Engineer: The target is DNA-deoxyinosine glycosylase: MKIHSFPYFINSETEILILGTMPGAMSLAKQEYYANPRNHFWKILYTLFEALPIPANFQEKVQFLKSNKIGLWDVLENCERKGSLDIHIKNKKENDFVDLFSEFPSITKIIFNGKQSHLFFSKKFGQIEGITYFVMPSTSPANTMTFENKLKIWSSCFK

The starting design is a 65-residue minibinder: QYSYSPFGTRRRYRRVTNTTNNTTTDTYKGDDGDTITVTIDTTPLGTTITFTGDDDYDDDDYDDD

A model of the two together, with the target as the first chain:
Amino acid sequence: MKIHSFPYFINSETEILILGTMPGAMSLAKQEYYANPRNHFWKILYTLFEALPIPANFQEKVQFLKSNKIGLWDVLENCERKGSLDIHIKNKKENDFVDLFSEFPSITKIIFNGKQSHLFFSKKFGQIEGITYFVMPSTSPANTMTFENKLKIWSSCFK
Amino acid sequence: QYSYSPFGTRRRYRRVTNTTNNTTTDTYKGDDGDTITVTIDTTPLGTTITFTGDDDYDDDDYDDD
């Protein structure tokens, strides 16, 4: 079954781009980034920017990112995945980042949410001149690192 | 005011430098023995900074939702 990632949230003021690999099953079902309540992504960002509580409304989350000059996308545009537990990604196609960085030259930092997103990105595009890469522990519940440690490590990207 | 340090109370325990590929790896260790590792890879095109912890199993074959 072929799945597609979401449109980006990036504008002319975006300085930091955060990339995952591909949305998970709950995010695909809701058509929202990081929709799984067990994913630490929103809790980390809202904690670091002192903006708790986390709103239920996704459009408020998009505005929160925008006001902090943070963009959001995923490395893969599409792939084939069987079922919700099929972890074997096949026939993958990456998003067009060359065109993206030409359009949005304000981006100077990429934060990879997990090692796999960095691996897919770097194999296709290498190191893009003028952009610093941060490879962070994944916010996914599959990464067993504690919330407290993820929070501390992720703080390094935003200060 | 947010004051977290990415290392908490950990101190640098070890540094390994590979001058052939310009890579530096620092390991920070806390009093309870847990660690955070930071790898800095520098090329003429740019820098990549990778953070890894003790329980950082990045199993990217798993659906993160």
């Amino acid at each position: 079954m072929k799945i597609h990632s979401f449109p980006y949230f990036i504008n002319s003021e975006t300085e930091i781009l955060i990339l995952g690999t591909m949305p998970g099953a709950m995010s695909l079902a809701k058509q929202e980034y990081y929709a799984n309540p067990r994913n630490h992504f929103w809790k980390i960002l809202y904690t670091l920017f002192e903006a708790l509580p986390i709103p239920a409304n996704f459009q408020e989350k998009v505005q929160f990112l925008k006001s902090n000059k943070i963009g959001l996308w995923d490395v893969l545009e599409n792939c084939e995945r069987k079922g919700s537990l099929d972890i074997h990604i096949k026939n993958k196609k990456e998003n067009d980042f060359v065109d993206l960085f030409s359009e949005f030259p304000s981006i100077t930092k990429i934060i990879f949410n997990g090692k796999q997103s960095h691996l897919f990105f770097s194999k296709k595009f290498g190191q893009i001149e003028g952009i610093t890469y941060f490879v962070m522990p994944s916010t996914s519940p599959a990464n067993t690192m504690t919330f407290e440690n993820k929070l501390k490590i992720w703080s390094s990207c935003f200060k | 005011q947010y004051s977290y340090s990415p290392f908490g109370t950990r101190r640098r325990y070890r540094r390994v430098t590979n001058t052939t590929n310009n890579t530096t790896t620092d390991t920070y260790k806390g009093d309870d023995g847990d660690t955070i590792t930071v790898t800095i890879d520098t090329t003429p095109l740019g820098t990549t900074i990778t953070f890894t912890g003790d329980d950082d199993y990045d199993d990217d074959d798993y659906d993160d939702d």

How does it sit on the target?

Analyst: The structures and outcomes here are predictions, with no measurements behind them. The binder's fourth strand pairs with a target strand, its Thr47, Ile49 and Phe51 making backbone hydrogen bonds to target Tyr133 and Val135. The Phe51 ring rests against target Met136, Ile153 and Ser156. Binder Arg10 lies near target Asn149 and Lys152, and an aspartate-rich tail trails across the target's loops.

Engineer: Each step changes the best design so far, initially this one. Does Thr50Trp with Asp61Arg leave binding intact?

Analyst: No, the pair impairs predicted binding and is dropped. Trp50 keeps threonine's contact with target Val135 and adds His118, while Arg61 loses a faint touch on target Ile87. These contacts don't explain the decline.

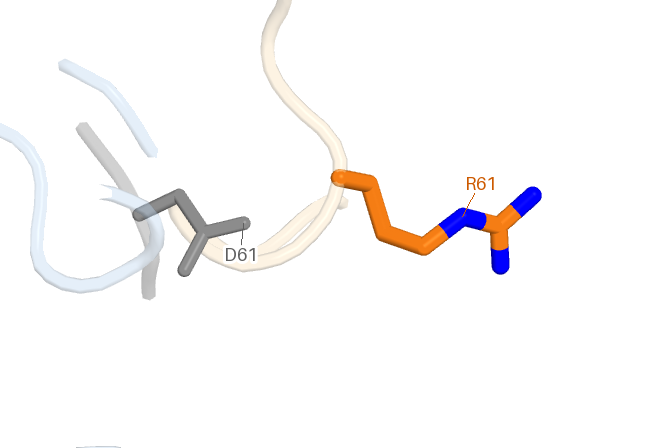
Asp61Arg, with the old binder overlaid on the new pose and no target residue near enough to draw; close-ups show old side chains gray, new ones orange and target residues blue. Dashes in these pictures mark polar contacts in a single prediction; the description keeps to bonds found in a majority of the models.

Engineer: What happens to binding with Asp65Gln?

Analyst: Predicted binding stays put. Asp65 hydrogen-bonds to target Gly24 and Ser27, whereas glutamine only grazes Gly24 and Ser138, so those bonds seem to count for little. Changes that merely tie are not carried forward.

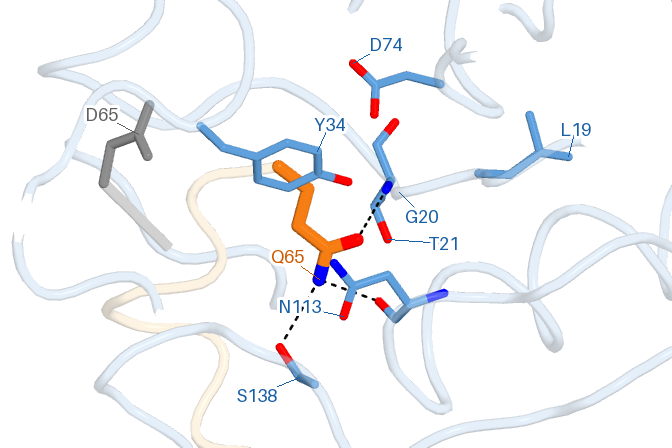
Asp65Gln in overlay, with target Thr21, Tyr34, Asp74 and Ser138.

Engineer: True or false: Gln1His with Phe51His costs some binding.

Analyst: True, the prediction is a loss, and no reliable pose emerges. Originally, Gln1's backbone bonds to target Glu50, and Phe51 nestles against target Met136 and Ile153. A smaller, more polar histidine plausibly suits that greasy patch poorly, though neither change is isolated.

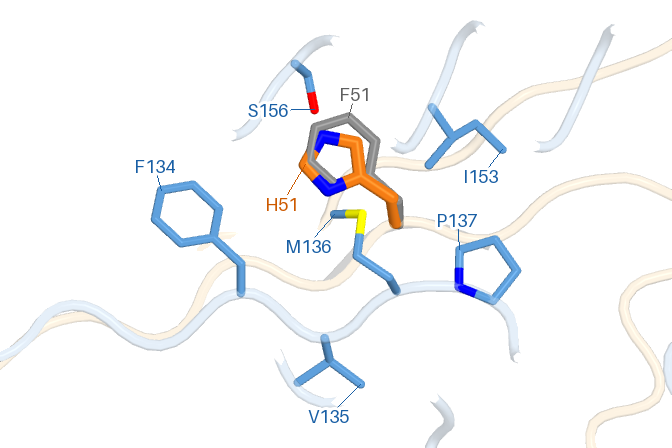
Phe51His, with target Phe134, Met136, Ile153 and Ser156.

Engineer: How does Asp64Ile compare in affinity with the best design so far?

Analyst: Its computed affinity is a close match. The residue trades contact with target Ser140 for Ser84, suggesting that its charge is dispensable.

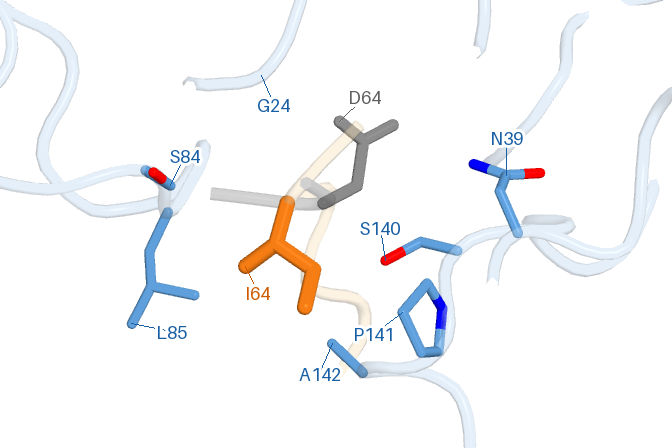
Asp64Ile, with target Ser84, Leu85 and Ser140.

Engineer: True or false: the variant with Gln1Asn and Tyr57Glu binds less tightly.

Analyst: False; modelled binding is roughly equal. Asn1 loses the backbone bond to target Glu50. Tyr57 only skims target Ala142, Asn143 and Thr144, and Glu57 skims just Ala142, so there is apparently little to lose.

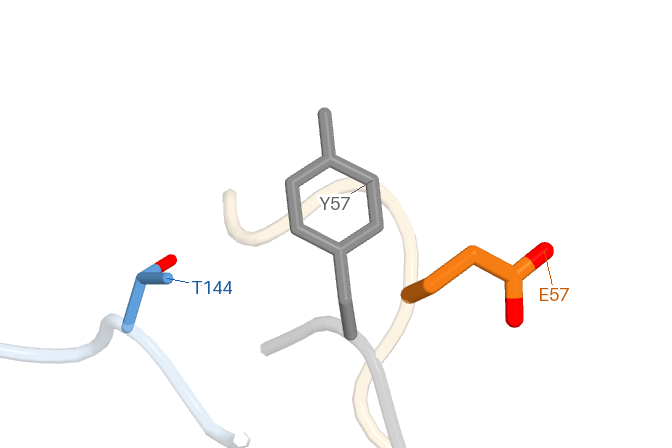
Tyr57Glu, with target Thr144.

Engineer: Thr43Tyr with Thr47Leu: gain, loss or wash?

Analyst: A predicted loss. Tyr43 gives up a light touch on target Gln127. Leu47 keeps the backbone pairing with target Tyr133, adding contact with Thr132 and a backbone bond to Gln127, while binder Leu45 comes off Gln127. Disturbed packing there might be responsible, but the blame can't be divided.

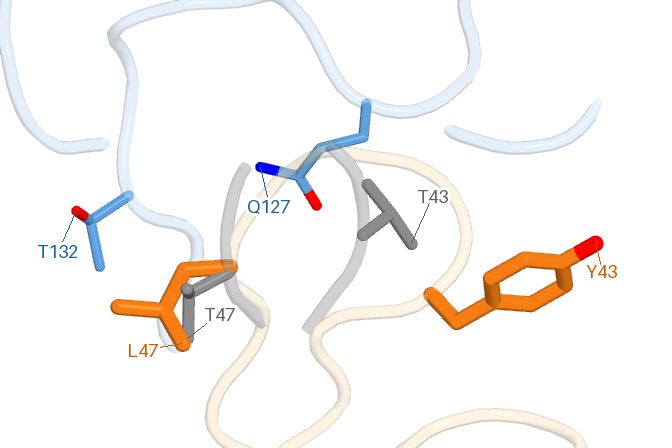
Thr47Leu and Thr43Tyr, with target Gln127 and Thr132.

Engineer: Does Asp64His with Asp65Leu leave binding intact?

Analyst: Yes, essentially untouched in the prediction. The aspartates' contacts with target Ser140, Gly24 and Ser27 vanish, and neither replacement finds a lasting partner. The tail's tip appears to contribute little.

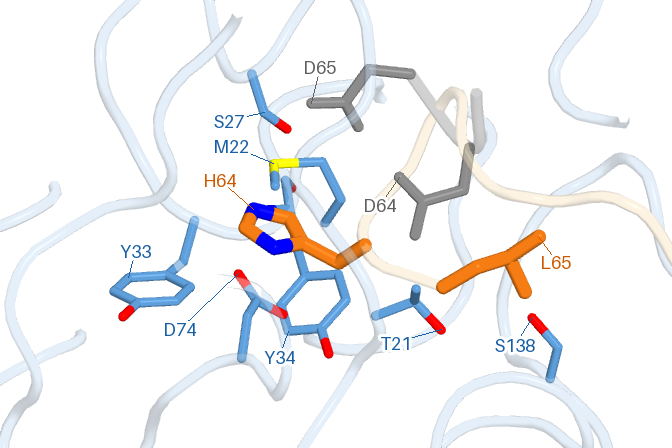
Asp65Leu and Asp64His in overlay, with target Met22, Ser27 and Tyr34.

Engineer: Suppose Asp65Ser goes in. What happens to binding?

Analyst: It is expected to hold steady. Serine exchanges aspartate's contacts for hydrogen bonds with target Met22, Ser27, Tyr34 and Asp74, while binder Asp55 loses its bond to target Thr144. New bonds at a presumably mobile chain end may barely repay the cost of ordering it and displacing water.

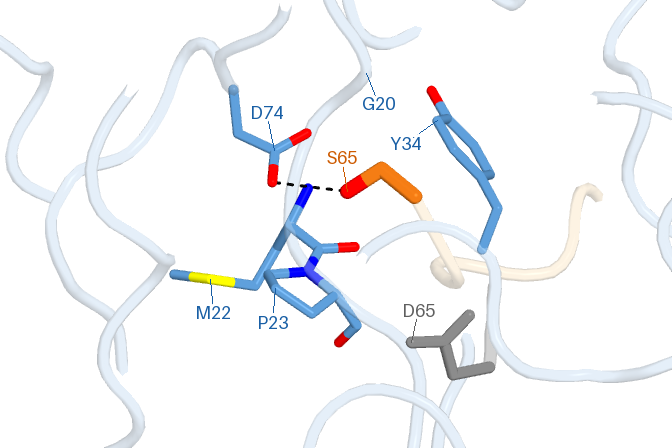
Asp65Ser in overlay, with target Met22, Tyr34 and Asp74.

Engineer: True or false: Asp61Ser with Asp63Leu sacrifices some binding.

Analyst: False; predicted binding is retained. Position 61 only brushes the target either way. Leu63 forfeits a salt bridge to target Arg81 for glancing contact with Ser84 and Leu85. Water competes for surface charges, which may be why the bridge isn't missed.

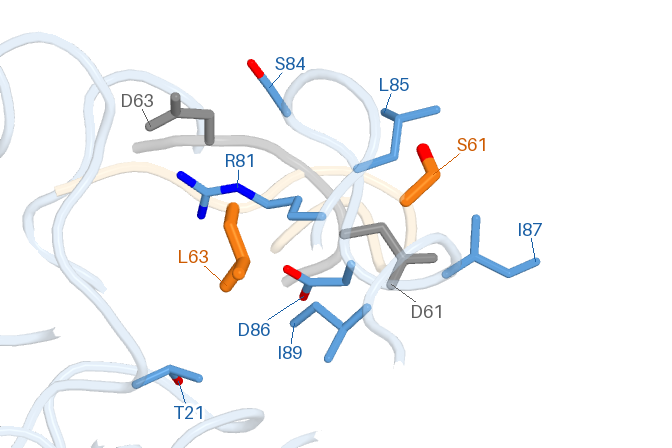
Asp63Leu and Asp61Ser, with target Arg81, Ser84, Leu85 and Asp86.

Engineer: How does Thr50Trp with Asp55Val compare with the best design so far?

Analyst: It falls short in predicted affinity. Thr50 lies against target Val135 and Asp55's backbone bonds to target Thr144, but the variant's placement is too uncertain to read new contacts. Trp50 now features in two losses, which makes it suspect, although it has company in both.

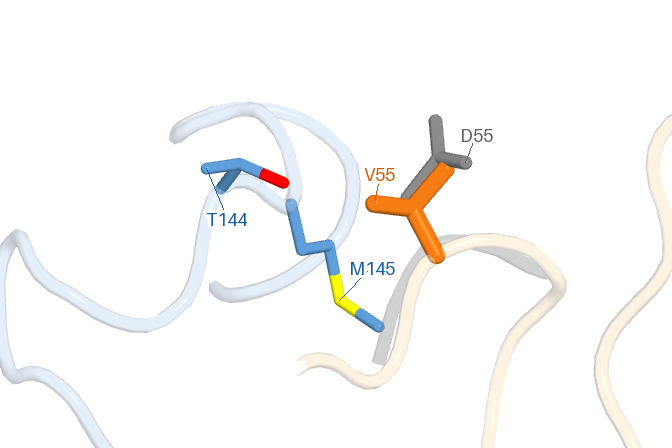
Asp55Val, with target Thr144 and Met145.

Engineer: True or false: Pro6Met with Asp65Tyr gives looser binding.

Analyst: False; computed binding is about the same. Methionine meets target Ser156 as proline does, and Tyr65 swaps the bonds to target Gly24 and Ser27 for a backbone bond to Asn36. Binder Tyr4 leaves target Leu151 without evident cost.

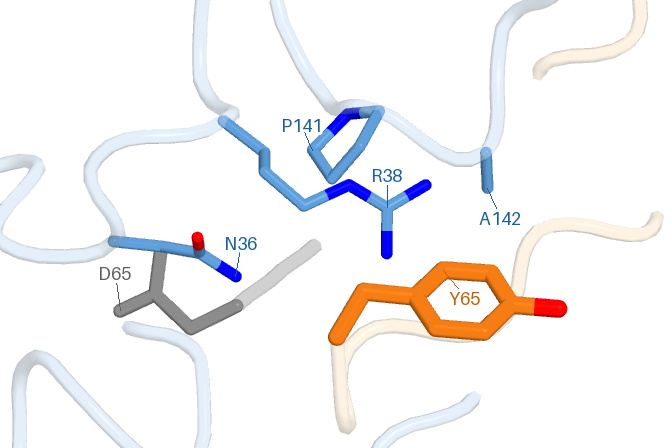
Asp65Tyr in overlay, with target Asn36, Arg38 and Pro141.

Engineer: A quick check on Phe51Tyr with Asp61Leu: gain, loss or wash?

Analyst: A wash, as modelled. Tyr51 preserves the strand pairing and the packing against target Met136, Ile153 and Ser156, and adds a hydrogen bond to Ser156. Position 61 stays peripheral. Set beside histidine, this suggests that the six-membered aromatic ring matters more than added polarity.

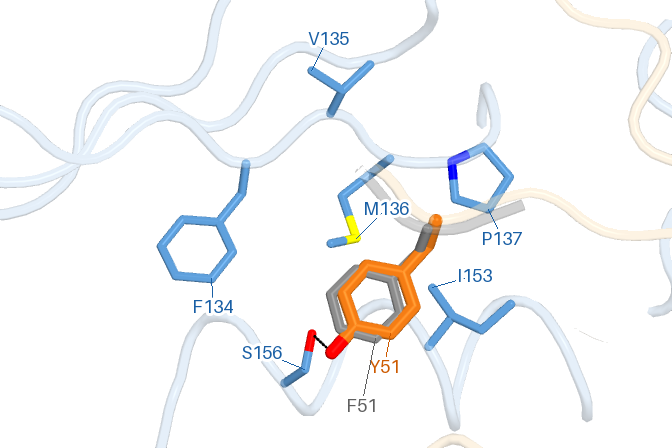
Phe51Tyr, with target Met136, Ile153 and Ser156.

Engineer: Does binding survive Asp65Pro?

Analyst: Yes, it is predicted to be essentially unchanged. Proline loses the bonds to target Gly24 and Ser27 and makes no stable contact, again suggesting a permissive position.

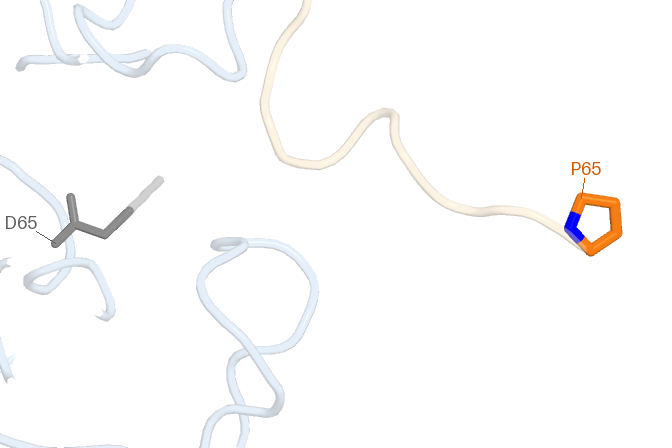
Asp65Pro in overlay, with no target residue near enough to draw.

Engineer: What does introducing Asp58Thr do?

Analyst: Modelled binding stays level. A hydrogen bond to the backbone of target Lys115 gives way to a faint touch on Ala142. Elsewhere, binder Phe7 reaches target Ile153 as binder Tyr4 and Pro6 lose their packing, so small effects may cancel.

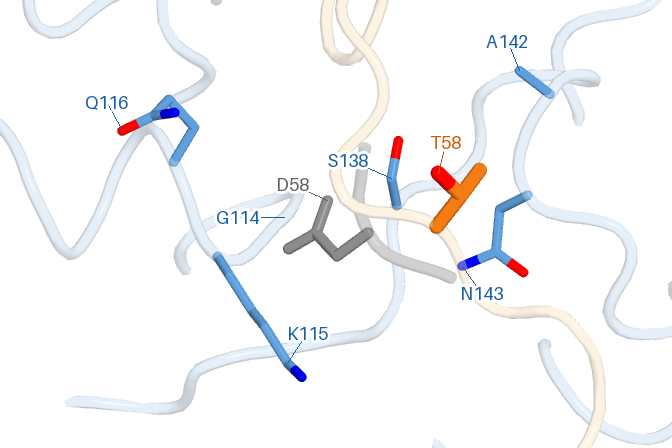
Asp58Thr, with target Lys115, Ala142 and Asn143.

Engineer: True or false: Gly46Asn with Asp60Thr costs the binder some of its hold.

Analyst: True, and the predicted loss is large, with no trustworthy pose. Gly46 and Asp60 only graze target Gln127 and Gln116, respectively, so contacts don't explain it. Glycine allows backbone angles that other residues find harder, which could matter at the start of the pairing strand, but Asp60Thr can't be excluded.

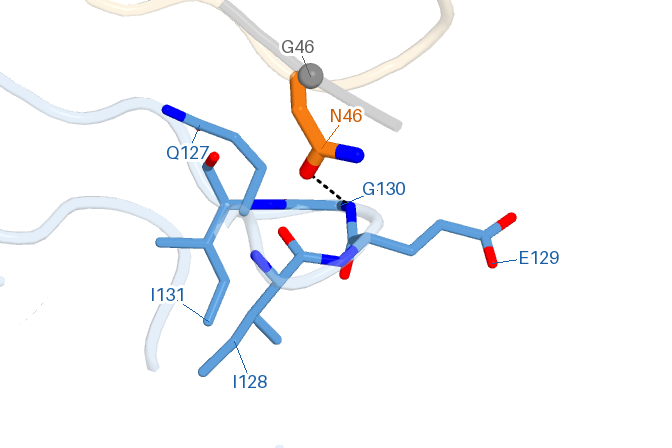
Gly46Asn, with target Gln127, Glu129 and Gly130.

Engineer: How does Thr48Ile with Tyr57Asn measure up against the best design so far?

Analyst: It outperforms it in predicted affinity, and both changes are carried forward. Ile48 gives up threonine's hydrogen bond to target Gln127 and packs against both Gln127 and Tyr133, while binder Thr43 and Gly46 pick up bonds to Gln127. Where tyrosine only skims, Asn57 bonds to the backbone of target Ala142 and Thr144 and rests on Asn143. Branched, nonpolar isoleucine suits a strand beside an aromatic ring, and a short amide suits exposed loop backbone, so either or both could help.

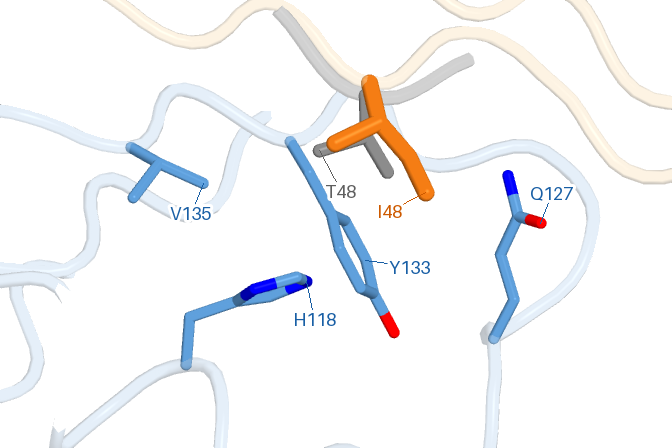
Thr48Ile, with target His118, Gln127, Tyr133 and Val135.

Engineer: True or false: adding Asp55Asn makes that design bind less tightly.

Analyst: False; it is predicted to bind more tightly, and the change is kept. Both residues make the same backbone bonds to target Thr144 and Met145. Binder Asp34 gains a bond to target Asn149, binder Asp56 meets target Pro137, and binder Asn57 settles against target Thr144 while losing its bond to Ala142. Removing one charge from a crowded acidic stretch, with little change in shape, may help the loop seat.

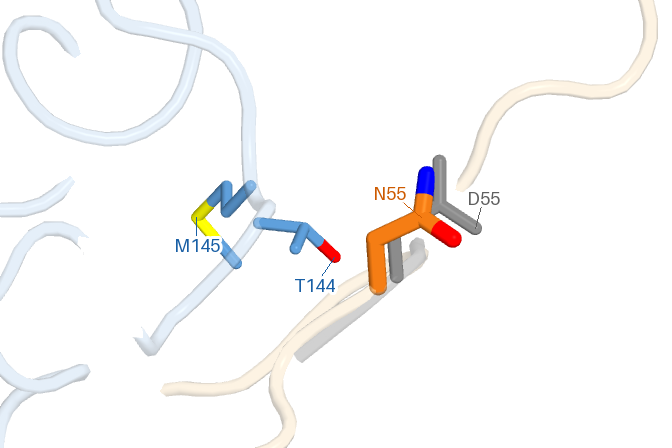
Asp55Asn, with target Thr144 and Met145.

Engineer: Arg10Phe with Asp65Gln: gain, loss or wash?

Analyst: A predicted gain, making this the best design so far. Arg10 bonds to target Asn149 but puts a positive charge near target Lys152. Phe10 gives up that bond, removes the like-charge pairing and lies against the lysine. Gln65 keeps contact with target Tyr34 but loses Pro23, Gly24 and Ser27. Asp65Gln alone is neutral in the starting design, which points to Phe10, though the background now differs.

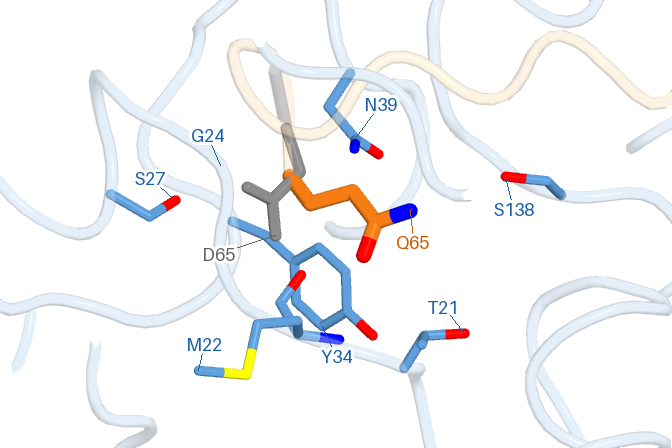
Asp65Gln, with target Gly24, Ser27 and Tyr34.

Engineer: Does Ile48Tyr with Gly53Phe leave binding intact?

Analyst: No, it severely impairs predicted binding and is dropped. Beforehand, Ile48 fits against target Gln127 and Tyr133, and Gly53 just reaches target Met145. Afterwards there is no dependable pose to inspect. Either bulky ring might crowd the paired strand.

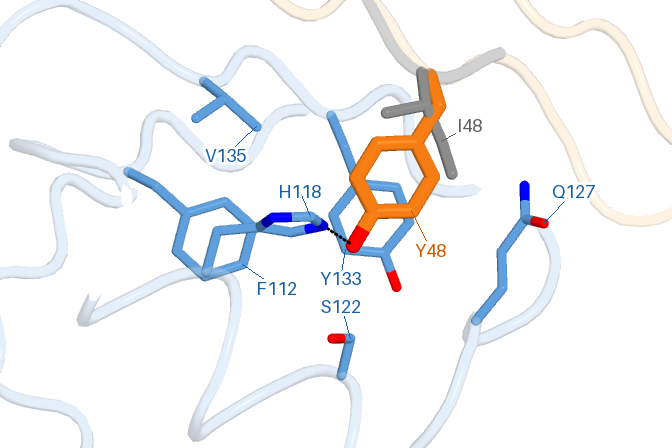
Ile48Tyr, with target His118, Gln127 and Tyr133.

Engineer: Which design is best overall?

Analyst: The one carrying Arg10Phe, Thr48Ile, Asp55Asn, Tyr57Asn and Asp65Gln. Its predicted binding is far better than the starting design's, and its interface is modelled with confidence.

Its sequence is: QYSYSPFGTFRRYRRVTNTTNNTTTDTYKGDDGDTITVTIDTTPLGTIITFTGDNDNDDDDYDDQ

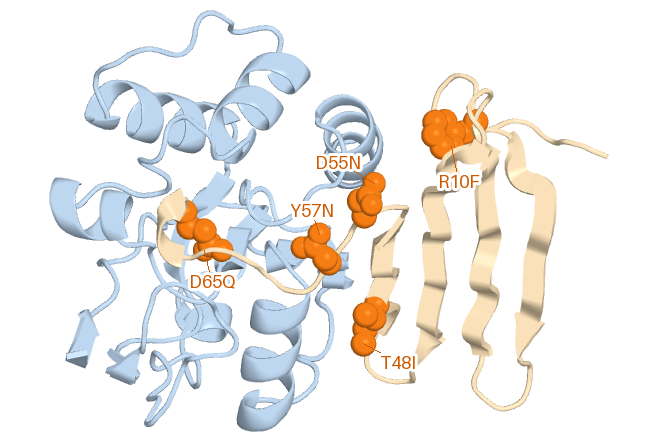
The whole final complex, with the target pale blue, the binder pale orange and side chains that differ from the start as orange spheres.

Engineer: What does this target want from a binder?

Analyst: The predictions favor a strand whose positions 47, 49 and 51 pair with the backbone of target Tyr133 and Val135. Along it, they favor phenylalanine or tyrosine at 51, against target Met136 and Ile153, and a compact nonpolar side chain at 48, against target Gln127 and Tyr133. Beyond the strand, they favor neutral asparagines at 55 and 57 beside the target loop around Thr144, though the evidence for 48 and 57 is shared. At binder position 10, an uncharged ring appears to suit target Lys152 better than another positive charge.

The predictions argue for caution over bulkier residues at binder positions 43, 47 and 50, aromatic rings at 48 and 53, histidine at 51 and replacing Gly46, with each warning resting on paired changes. The tail's tip, from 63 to 65, accepts varied chemistry without clear benefit. What they favor most is preserving the paired strand and matching the shape and charge of the target surface around it.